Interviewer: A phenylalanine sits on one helix of our target, a Crp/Fnr family transcriptional regulator, and two helices of an 86-residue minibinder meet around it.

The target sequence is: MDLKLLRRIHFLNALPPAELKRIARLAREQDFRAGETIFVKAESGGRMFIVSSGRVRIFTNSSAKKRKTFAYLSPGDFFGEMALVDGHTRSASAQAVEDSRLVVIRKSDFKGLLLSDPKLTFFLLRTVSERLRQANEEIENLLFRNMLGRVSGTLNGLVRRGRKFRGGILLKDHFTQQELADMVGTTREPLSRAISTLRRAQIIDMHHGHYFIRNPRRLSDLCHPIPS

The starting binder is: SEDEELFREFQEVLEGLAEDLKNAKNPETERKALYYIDLLFRVAIRNSKDAQRMFDYVEKRFKEFGIDSPESKKLLRNLRELARSR

The two are predicted to dock like this:
């Protein structure tokens, strides 16, 4: 494969020429049309890919048949590396979303290259560590958004026992954050984060130790369950 | 030196992976982080003059991050043996 073509791939242009030459000897190009499947989740993985041109979508279907896109990949991005490193099946599906050209490297060739080349390996491992961190952050964001809906629902259920106060509703009962966490079915820390978010958004506040629903409409809008 | 540069790069990559392991939200992420630490170590010791120093650093960071799951302990035992065999 042509070294000049590989150098157009941004993360590869930081590599020494010797590493680029080794990749060029092992790599092939393959074209995919818009909409074409590159691989599916749980498929046995024998290859890794680098986007040379076009665009690729990484996604999964949940057990509830909901599709979730994890990433769009552009020229210079790589994917499929997880099966190459640990030998497991594909963790997600990949699809070309426009006409795309990919650099393709066989699993065995790439694994051998990694074991013999610490500069390339450390570079790859930095990239996959970033991806692991992003995946963890996405899970955490989903859990927090679901928590926000649950906390809002609990507070909204208490509104009918409150009284009108300064354009909103003041809850008559005093609740500690731990007591609210127990009502929601969570621990104190995620509850505290949700309360802080609602206060910053001026949806709720505190008045002499009682929760004040400053904006009951916005609170009610958040009460709907976030689809799983 | 080249060996000090290798060790510095090893430490940087290990820090990221150990933090990912510490913060893992599901078993798949934990398994992947452990796998990548194993790969990192195997590649590093093949090019290092001091495999024991690299193992000592992994053990130190696991202790400091509170990484002590059964899978993590098994990894440390395996890495210790790899360092001794160098």
């Amino acid at each position: 494969m042509d070294l000049k073509l590989l150098r157009r791939i941004h993360f590869l242009n930081a590599l020494p020429p010797a590493e680029l030459k080794r990749i060029a000897r092992l790599a092939r190009e393959q074209d995919f049309r818009a909409g074409e499947t590159i691989f599916v989740k749980a498929e046995s993985g024998g290859r890794m890919f680098i986007v040379s041109s076009g665009r690729v979508r990484i996604f999964t279907n949940s057990s509830a048949k909901k599709r979730k896109t994890f990433a769009y990949l552009s020229p210079g991005d790589f994917f499929g590396e997880m099966a190459l490193v640990d030998g497991h099946t594909r963790s997600a599906s990949a699809q070309a979303v426009e006409d795309s050209r990919l650099v393709v490297i066989r699993k065995s060739d790439f694994k051998g290259l990694l074991l013999s080349d610490p500069k390339l390996t450390f570079f790859l491992l930095r990239t996959v560590s970033e991806r692991l961190r992003q995946a963890n952050e996405e899970i955490e964001n989903l859990l927090f958004r679901n928590m926000l809906g649950r906390v809002s629902g609990t507070l909204n259920g208490l509104v009918r026992r409150g009284r009108k106060f300064r354009g909103g509703i003041l809850l008559k009962d005093h609740f500690t954050q731990q007591e609210l966490a127990d009502m929601v079915g969570t621990t104190r820390e995620p509850l505290s984060r949700a309360i802080s978010t609602l206060r910053r958004a001026q949806i709720i506040d505190m008045h002499h130790g009682h929760y004040f629903i400053r904006n009951p409409r916005r609170l009610s809008d958040l009460c709907h369950p976030i689809p799983s | 030196s080249e060996d000090e540069e290798l060790f510095r790069e090893f430490q940087e990559v290990l820090e990221g992976l150990a933090e990912d392991l510490k913060n893992a939200k599901n078993p798949e992420t934990e398994r992947k982080a452990l796998y990548y630490i194993d790969l990192l170590f195997r590649v590093a010791i093949r090019n290092s003059k001091d495999a024991q120093r690299m193992f000592d650093y992994v053990e130190k960071r696991f202790k400091e991050f509170g990484i002590d799951s059964p899978e993590s302990k098994k990894l440390l035992r395996n890495l210790r043996e790899l360092a001794r065999s160098r």

How should we read what follows?

Designer: Every structure and every effect on binding is computed, so however reasonable it sounds, it is not a measurement. Each step makes changes to the parent sequence, meaning the best binder so far.

Interviewer: What do D20L and L40I do to the starting binder?

Designer: They are predicted to impair binding. Leucine at 20 still touches target L132 but cannot make aspartate's hydrogen bond to target S129, a plausible cost. Isoleucine at 40 keeps the contacts with target F122 and L125. The parent sequence stays.

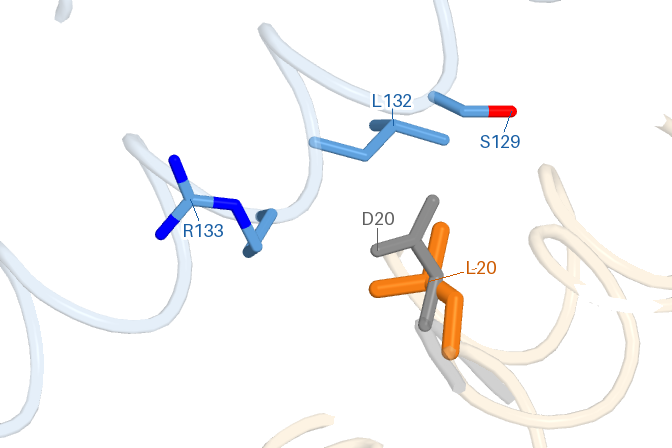
D20L near target S129, L132 and R133, with the old side chain gray, the new one orange and target residues blue. In every panel, a dashed line is a polar contact in that particular model; the text counts only contacts that most of the models share.

Interviewer: And K25L with K32S?

Designer: This pair is predicted to improve binding, and both changes carry forward. Binder loop residue 25 keeps its backbone hydrogen bond to target N136, while its packing shifts from target N136 and I139 to I139 and E140. Leucine may suit that isoleucine better than lysine does. Serine at 32 gives up target M82 but retains L132.

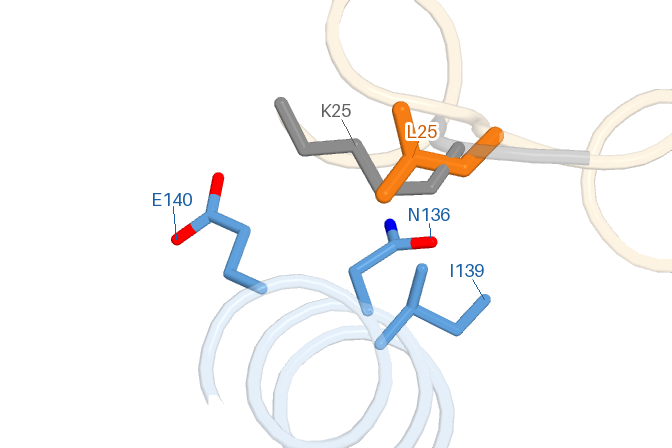
K25L beside target N136, I139 and E140.

Interviewer: How about E12W and R31T?

Designer: They are predicted to diminish binding sharply. Tryptophan merely rests against target R126, where glutamate forms a salt bridge. Threonine, much shorter than arginine, loses the hydrogen bond and packing with target H88. Either polar loss could matter, and neither change is kept.

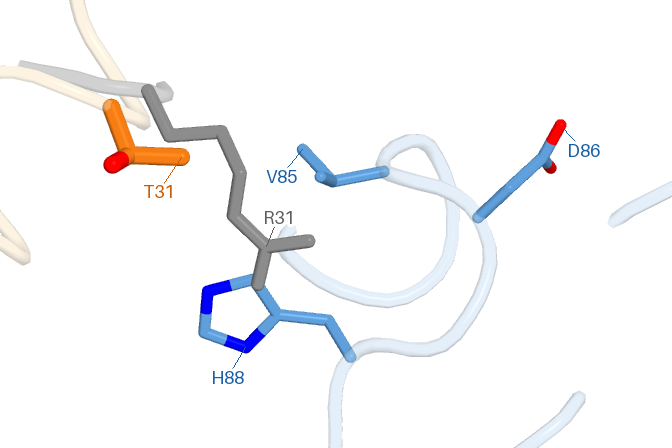
R31T with target V85, D86 and H88.

Interviewer: What comes of L25V and T29H?

Designer: The step is predicted to be neutral, so the parent sequence stands. Valine preserves a hydrophobic contact with target I139. Histidine packs against target L132 and A135 and hydrogen-bonds to N136, where threonine hardly reaches. Binder S32 and Y36 lose touch with target L132, however, perhaps cancelling the gain.

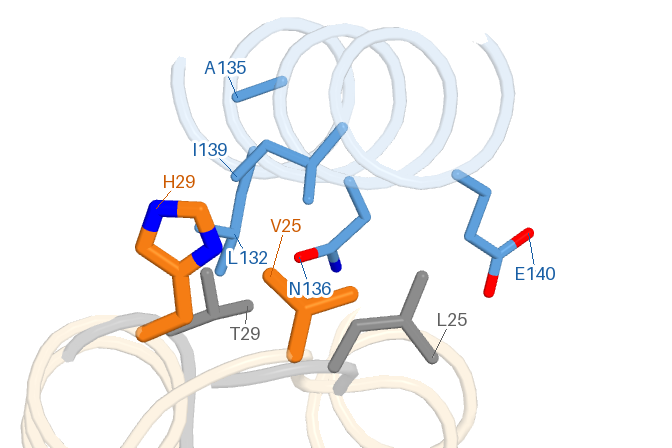
L25V and T29H among target L132, A135, N136, I139 and E140.

Interviewer: And Y35I with R46F, on the binder's second helix?

Designer: That is predicted to be deleterious, and is dropped. Tyrosine at 35 lies against target L84 and V85 and hydrogen-bonds to the L84 backbone. Isoleucine meets target M82, V85 and H88 but lacks the hydroxyl, which may be the cost. Either residue at 46 touches target L115.

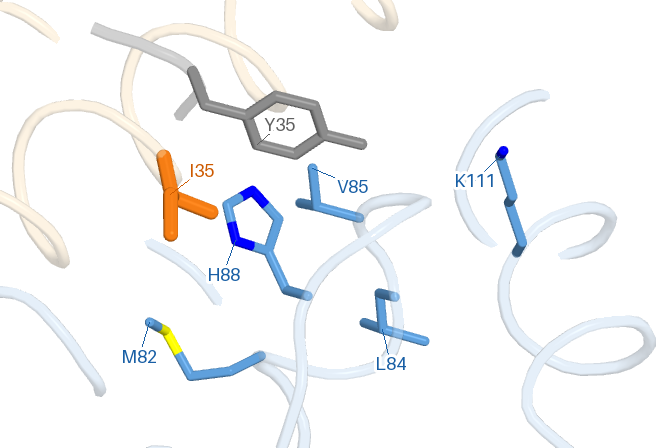
Y35I with target M82, L84, V85, H88 and K111.

Interviewer: What about L25R and V43K?

Designer: They are predicted to impair binding severely, and are discarded. No reliable bound arrangement emerges, so the new contacts are unknown. In the parent sequence, V43 nestles against target L115, P118 and T121, and L25 against I139 and E140. Burying lysine's charge in that first, largely nonpolar patch would probably be costly.

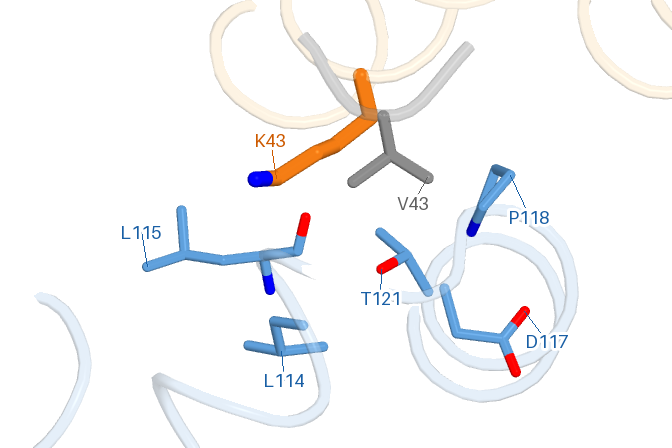
V43K near target L114, L115, D117, P118 and T121.

Interviewer: How do D20I and V43D fare?

Designer: They are predicted to be strongly deleterious, leaving the parent sequence in place. Isoleucine at 20 adds contact with target R133 but forfeits the hydrogen bond to S129. Aspartate at 43 hydrogen-bonds to target T121 and loses L115. That bond may not repay the cost of stripping water from a carboxylate.

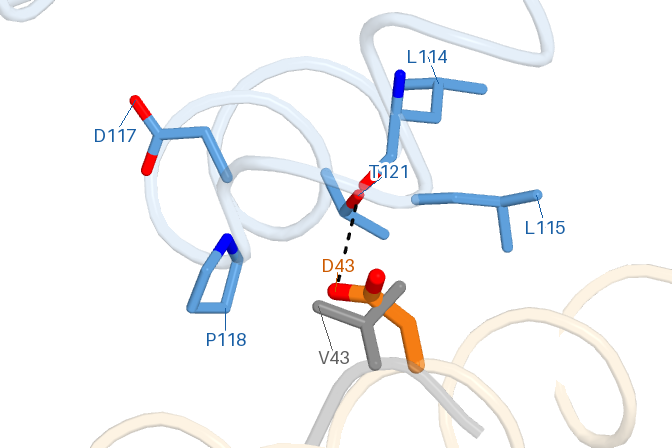
V43D near target L114, L115, D117, P118 and T121.

Interviewer: And R31Y with A33M?

Designer: This pair is predicted to diminish binding greatly, so neither stays. Tyrosine only grazes target V85 and D86, abandoning arginine's bond to H88. Methionine reaches target L132 better than alanine, yet binder N23 and L25 lose their backbone hydrogen bonds to target N136, suggesting that the loop is displaced.

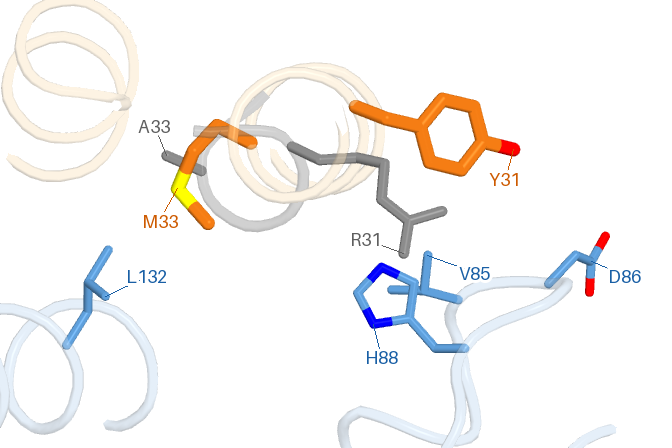
R31Y and A33M with target V85, D86, H88 and L132.

Interviewer: What happens with L25G and A44L?

Designer: They are predicted to impair binding and are set aside. Glycine keeps the backbone bond to target N136 but has no side chain to lay against I139 and E140. Leucine at 44 reaches target F122, which alanine only brushes, but that apparently fails to compensate.

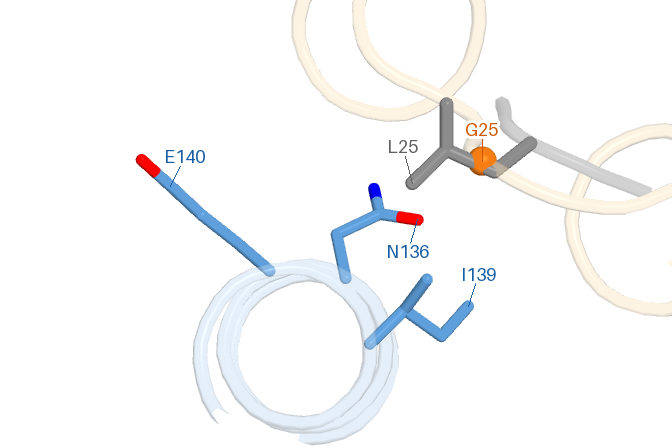
L25G beside target N136, I139 and E140.

Interviewer: And L17V with R31F?

Designer: The combination is predicted to be highly deleterious, and the parent sequence remains. Valine largely withdraws from target S129. Phenylalanine touches target M82 and H88 but cannot supply arginine's hydrogen bond. Binder N23 and L25 again lose their bonds to target N136, so the damage may extend beyond the changed positions.

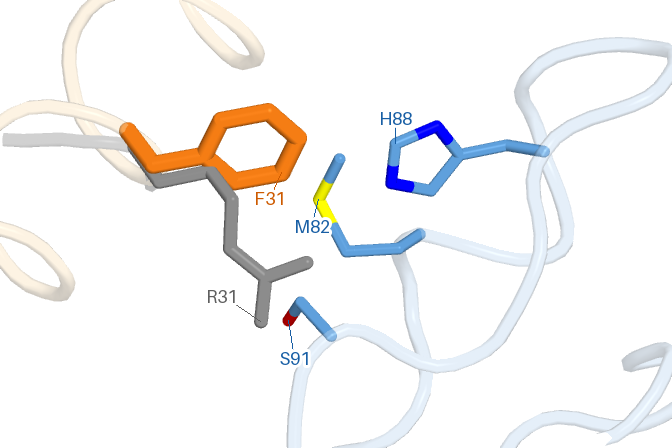
R31F near target M82, H88 and S91, with the old binder laid onto the new pose.

Interviewer: What do L17Y and L39N do?

Designer: They are predicted to diminish binding drastically, and are not retained. The binder cannot be placed with confidence, so any explanation is tentative. Tyrosine may be too bulky where L17 meets target S129, while asparagine puts a polar group where L39 skims target L114, L115, T121 and L125.

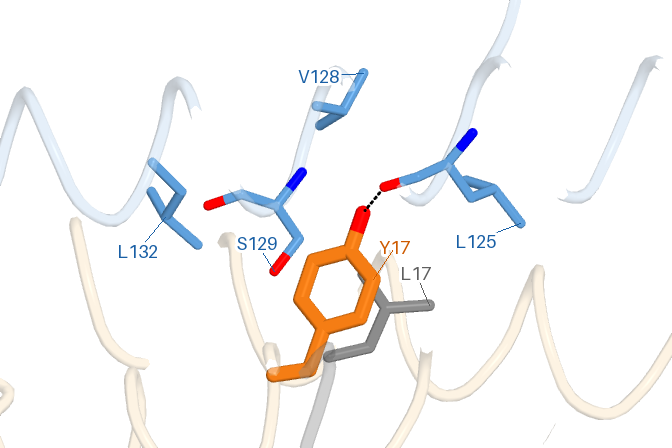
L17Y with target L125, V128, S129 and L132.

Interviewer: How about E9D and V43F?

Designer: They are predicted to impair binding heavily, so both go. Aspartate keeps contact with target F122 and gains a salt bridge to R126. Phenylalanine adds target D117 and F122 to valine's partners. These gains don't explain the result. Possibly the ring pushes the helices out of place, since binder V13, R31 and Y36 each lose an interaction.

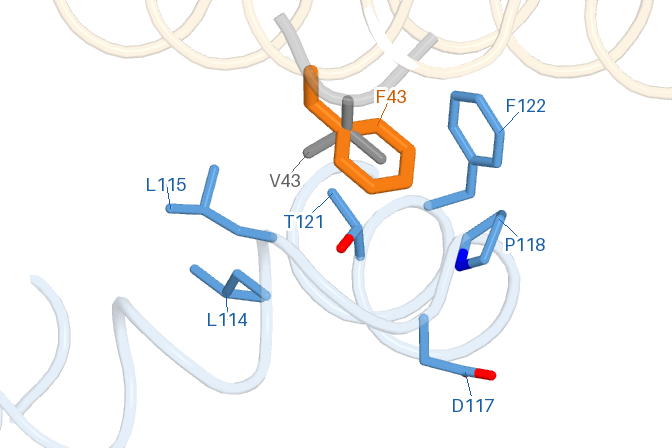
V43F among target L114, L115, D117, P118, T121 and F122.

Interviewer: And D20Q with Y36F?

Designer: This step is predicted to boost binding, and gives the new parent sequence. The longer glutamine trades the hydrogen bond to target S129 for bonds to N136, and lies along L132 and R133. Phenylalanine keeps target V85, L125 and V128 and exchanges L132 for M82, a greasy setting that plausibly suits a ring without a hydroxyl. Binder G16 and R46 gain hydrogen bonds to target S129 and L115, while binder N23, L25 and R31 lose theirs. Neither change can take sole credit.

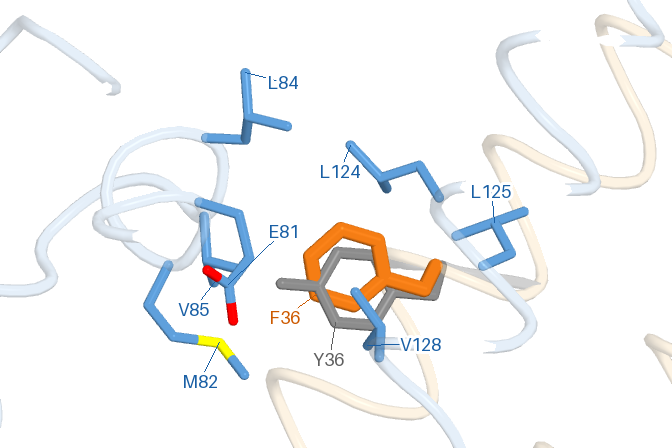
Y36F among target E81, M82, L84, V85, L124, L125 and V128.

Interviewer: What of E28K and N47M?

Designer: They are predicted to leave binding about the same, and are not adopted. Lysine settles against target H88, which glutamate scarcely reaches, and methionine touches target P118 just as asparagine does. The added contact seems to bring little.

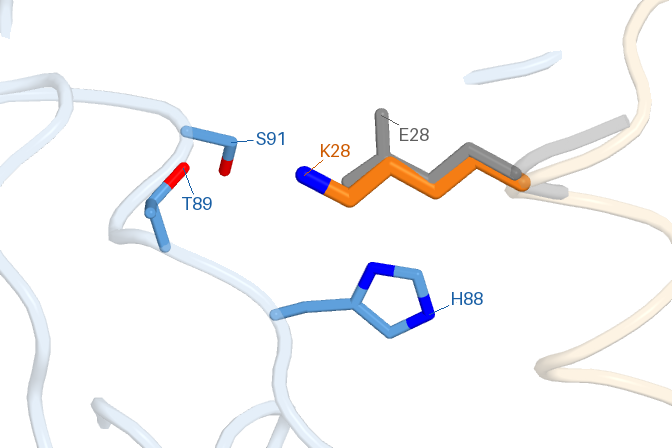
E28K near target H88, T89 and S91.

Interviewer: And L6I with G16Q, on the binder's first helix?

Designer: The effect is predicted to be neutral, so the parent sequence holds. Isoleucine meets target F122 as leucine does. Glutamine loses glycine's backbone bond to target S129 and only brushes R126 and S129, which suggests that bond is dispensable.

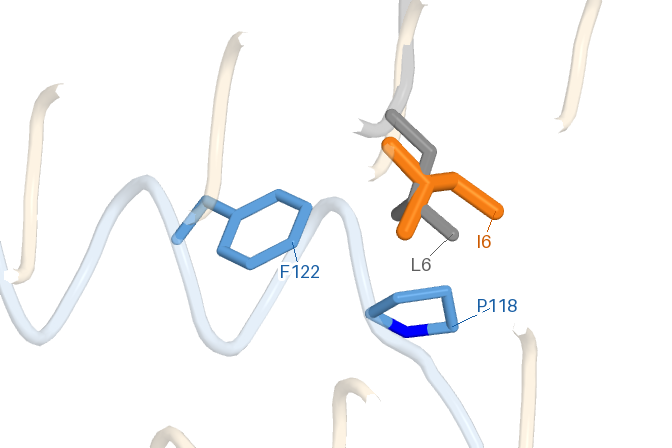
L6I beside target P118 and F122.

Interviewer: What do L25N and F36Y give?

Designer: They are predicted to diminish binding, and are left out. Asparagine hydrogen-bonds to the backbone of target N136 and keeps I139 but loses E140. Tyrosine retains the ring's packing and bonds to the backbone of target E81. Binder R31 regains target H88, but binder Q20 loses its bonds to target N136. The new polar groups may not earn back the cost of leaving water.

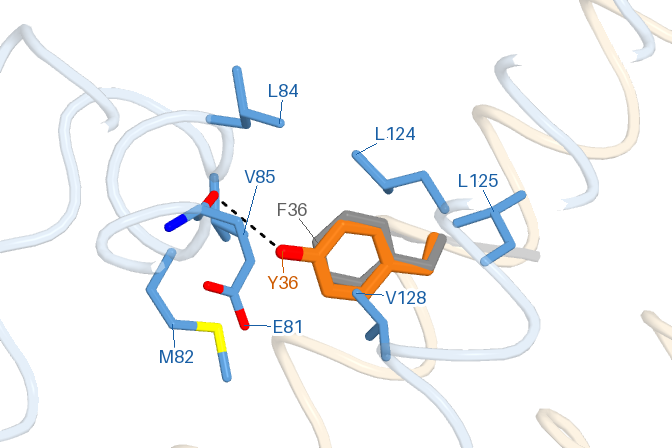
F36Y among target E81, M82, L84, V85, L124, L125 and V128.

Interviewer: Which design comes out best overall?

Designer: The one carrying D20Q, K25L, K32S and Y36F. Together they are predicted to improve binding greatly over the start, and the interface is modelled with confidence.

Its sequence is: SEDEELFREFQEVLEGLAEQLKNALNPETERSALYFIDLLFRVAIRNSKDAQRMFDYVEKRFKEFGIDSPESKKLLRNLRELARSR

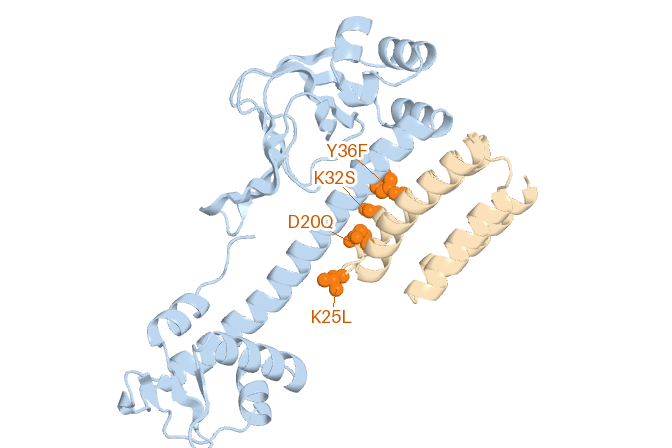
The whole final complex, with the target pale blue, the binder pale orange and side chains that differ from the start as orange spheres.

Interviewer: So what does this target want from a binder?

Designer: The predictions favor a hydrophobic core with polar contacts around it. Binder L6, V13 and L40 gather around target F122, while binder E9 and E12 form salt bridges with target R126. On the binder's second helix, they favor phenylalanine at 36 against target M82, V85, L125 and V128, tyrosine at 35, and a compact valine at 43 beside target P118. Toward the binder's loop, they favor a hydrogen-bonding side chain at 20, and leucine or valine at 25 against target I139.

They disfavor charge or bulk at binder position 43, aliphatic residues at 20, and glycine or polar residues at 25. Keeping binder R31 also looks prudent: every step replacing it is predicted to be strongly deleterious, although the final design lacks its bond to target H88, so that bond is an incomplete explanation. Because the changes all come in pairs, each preference for a single position remains an inference.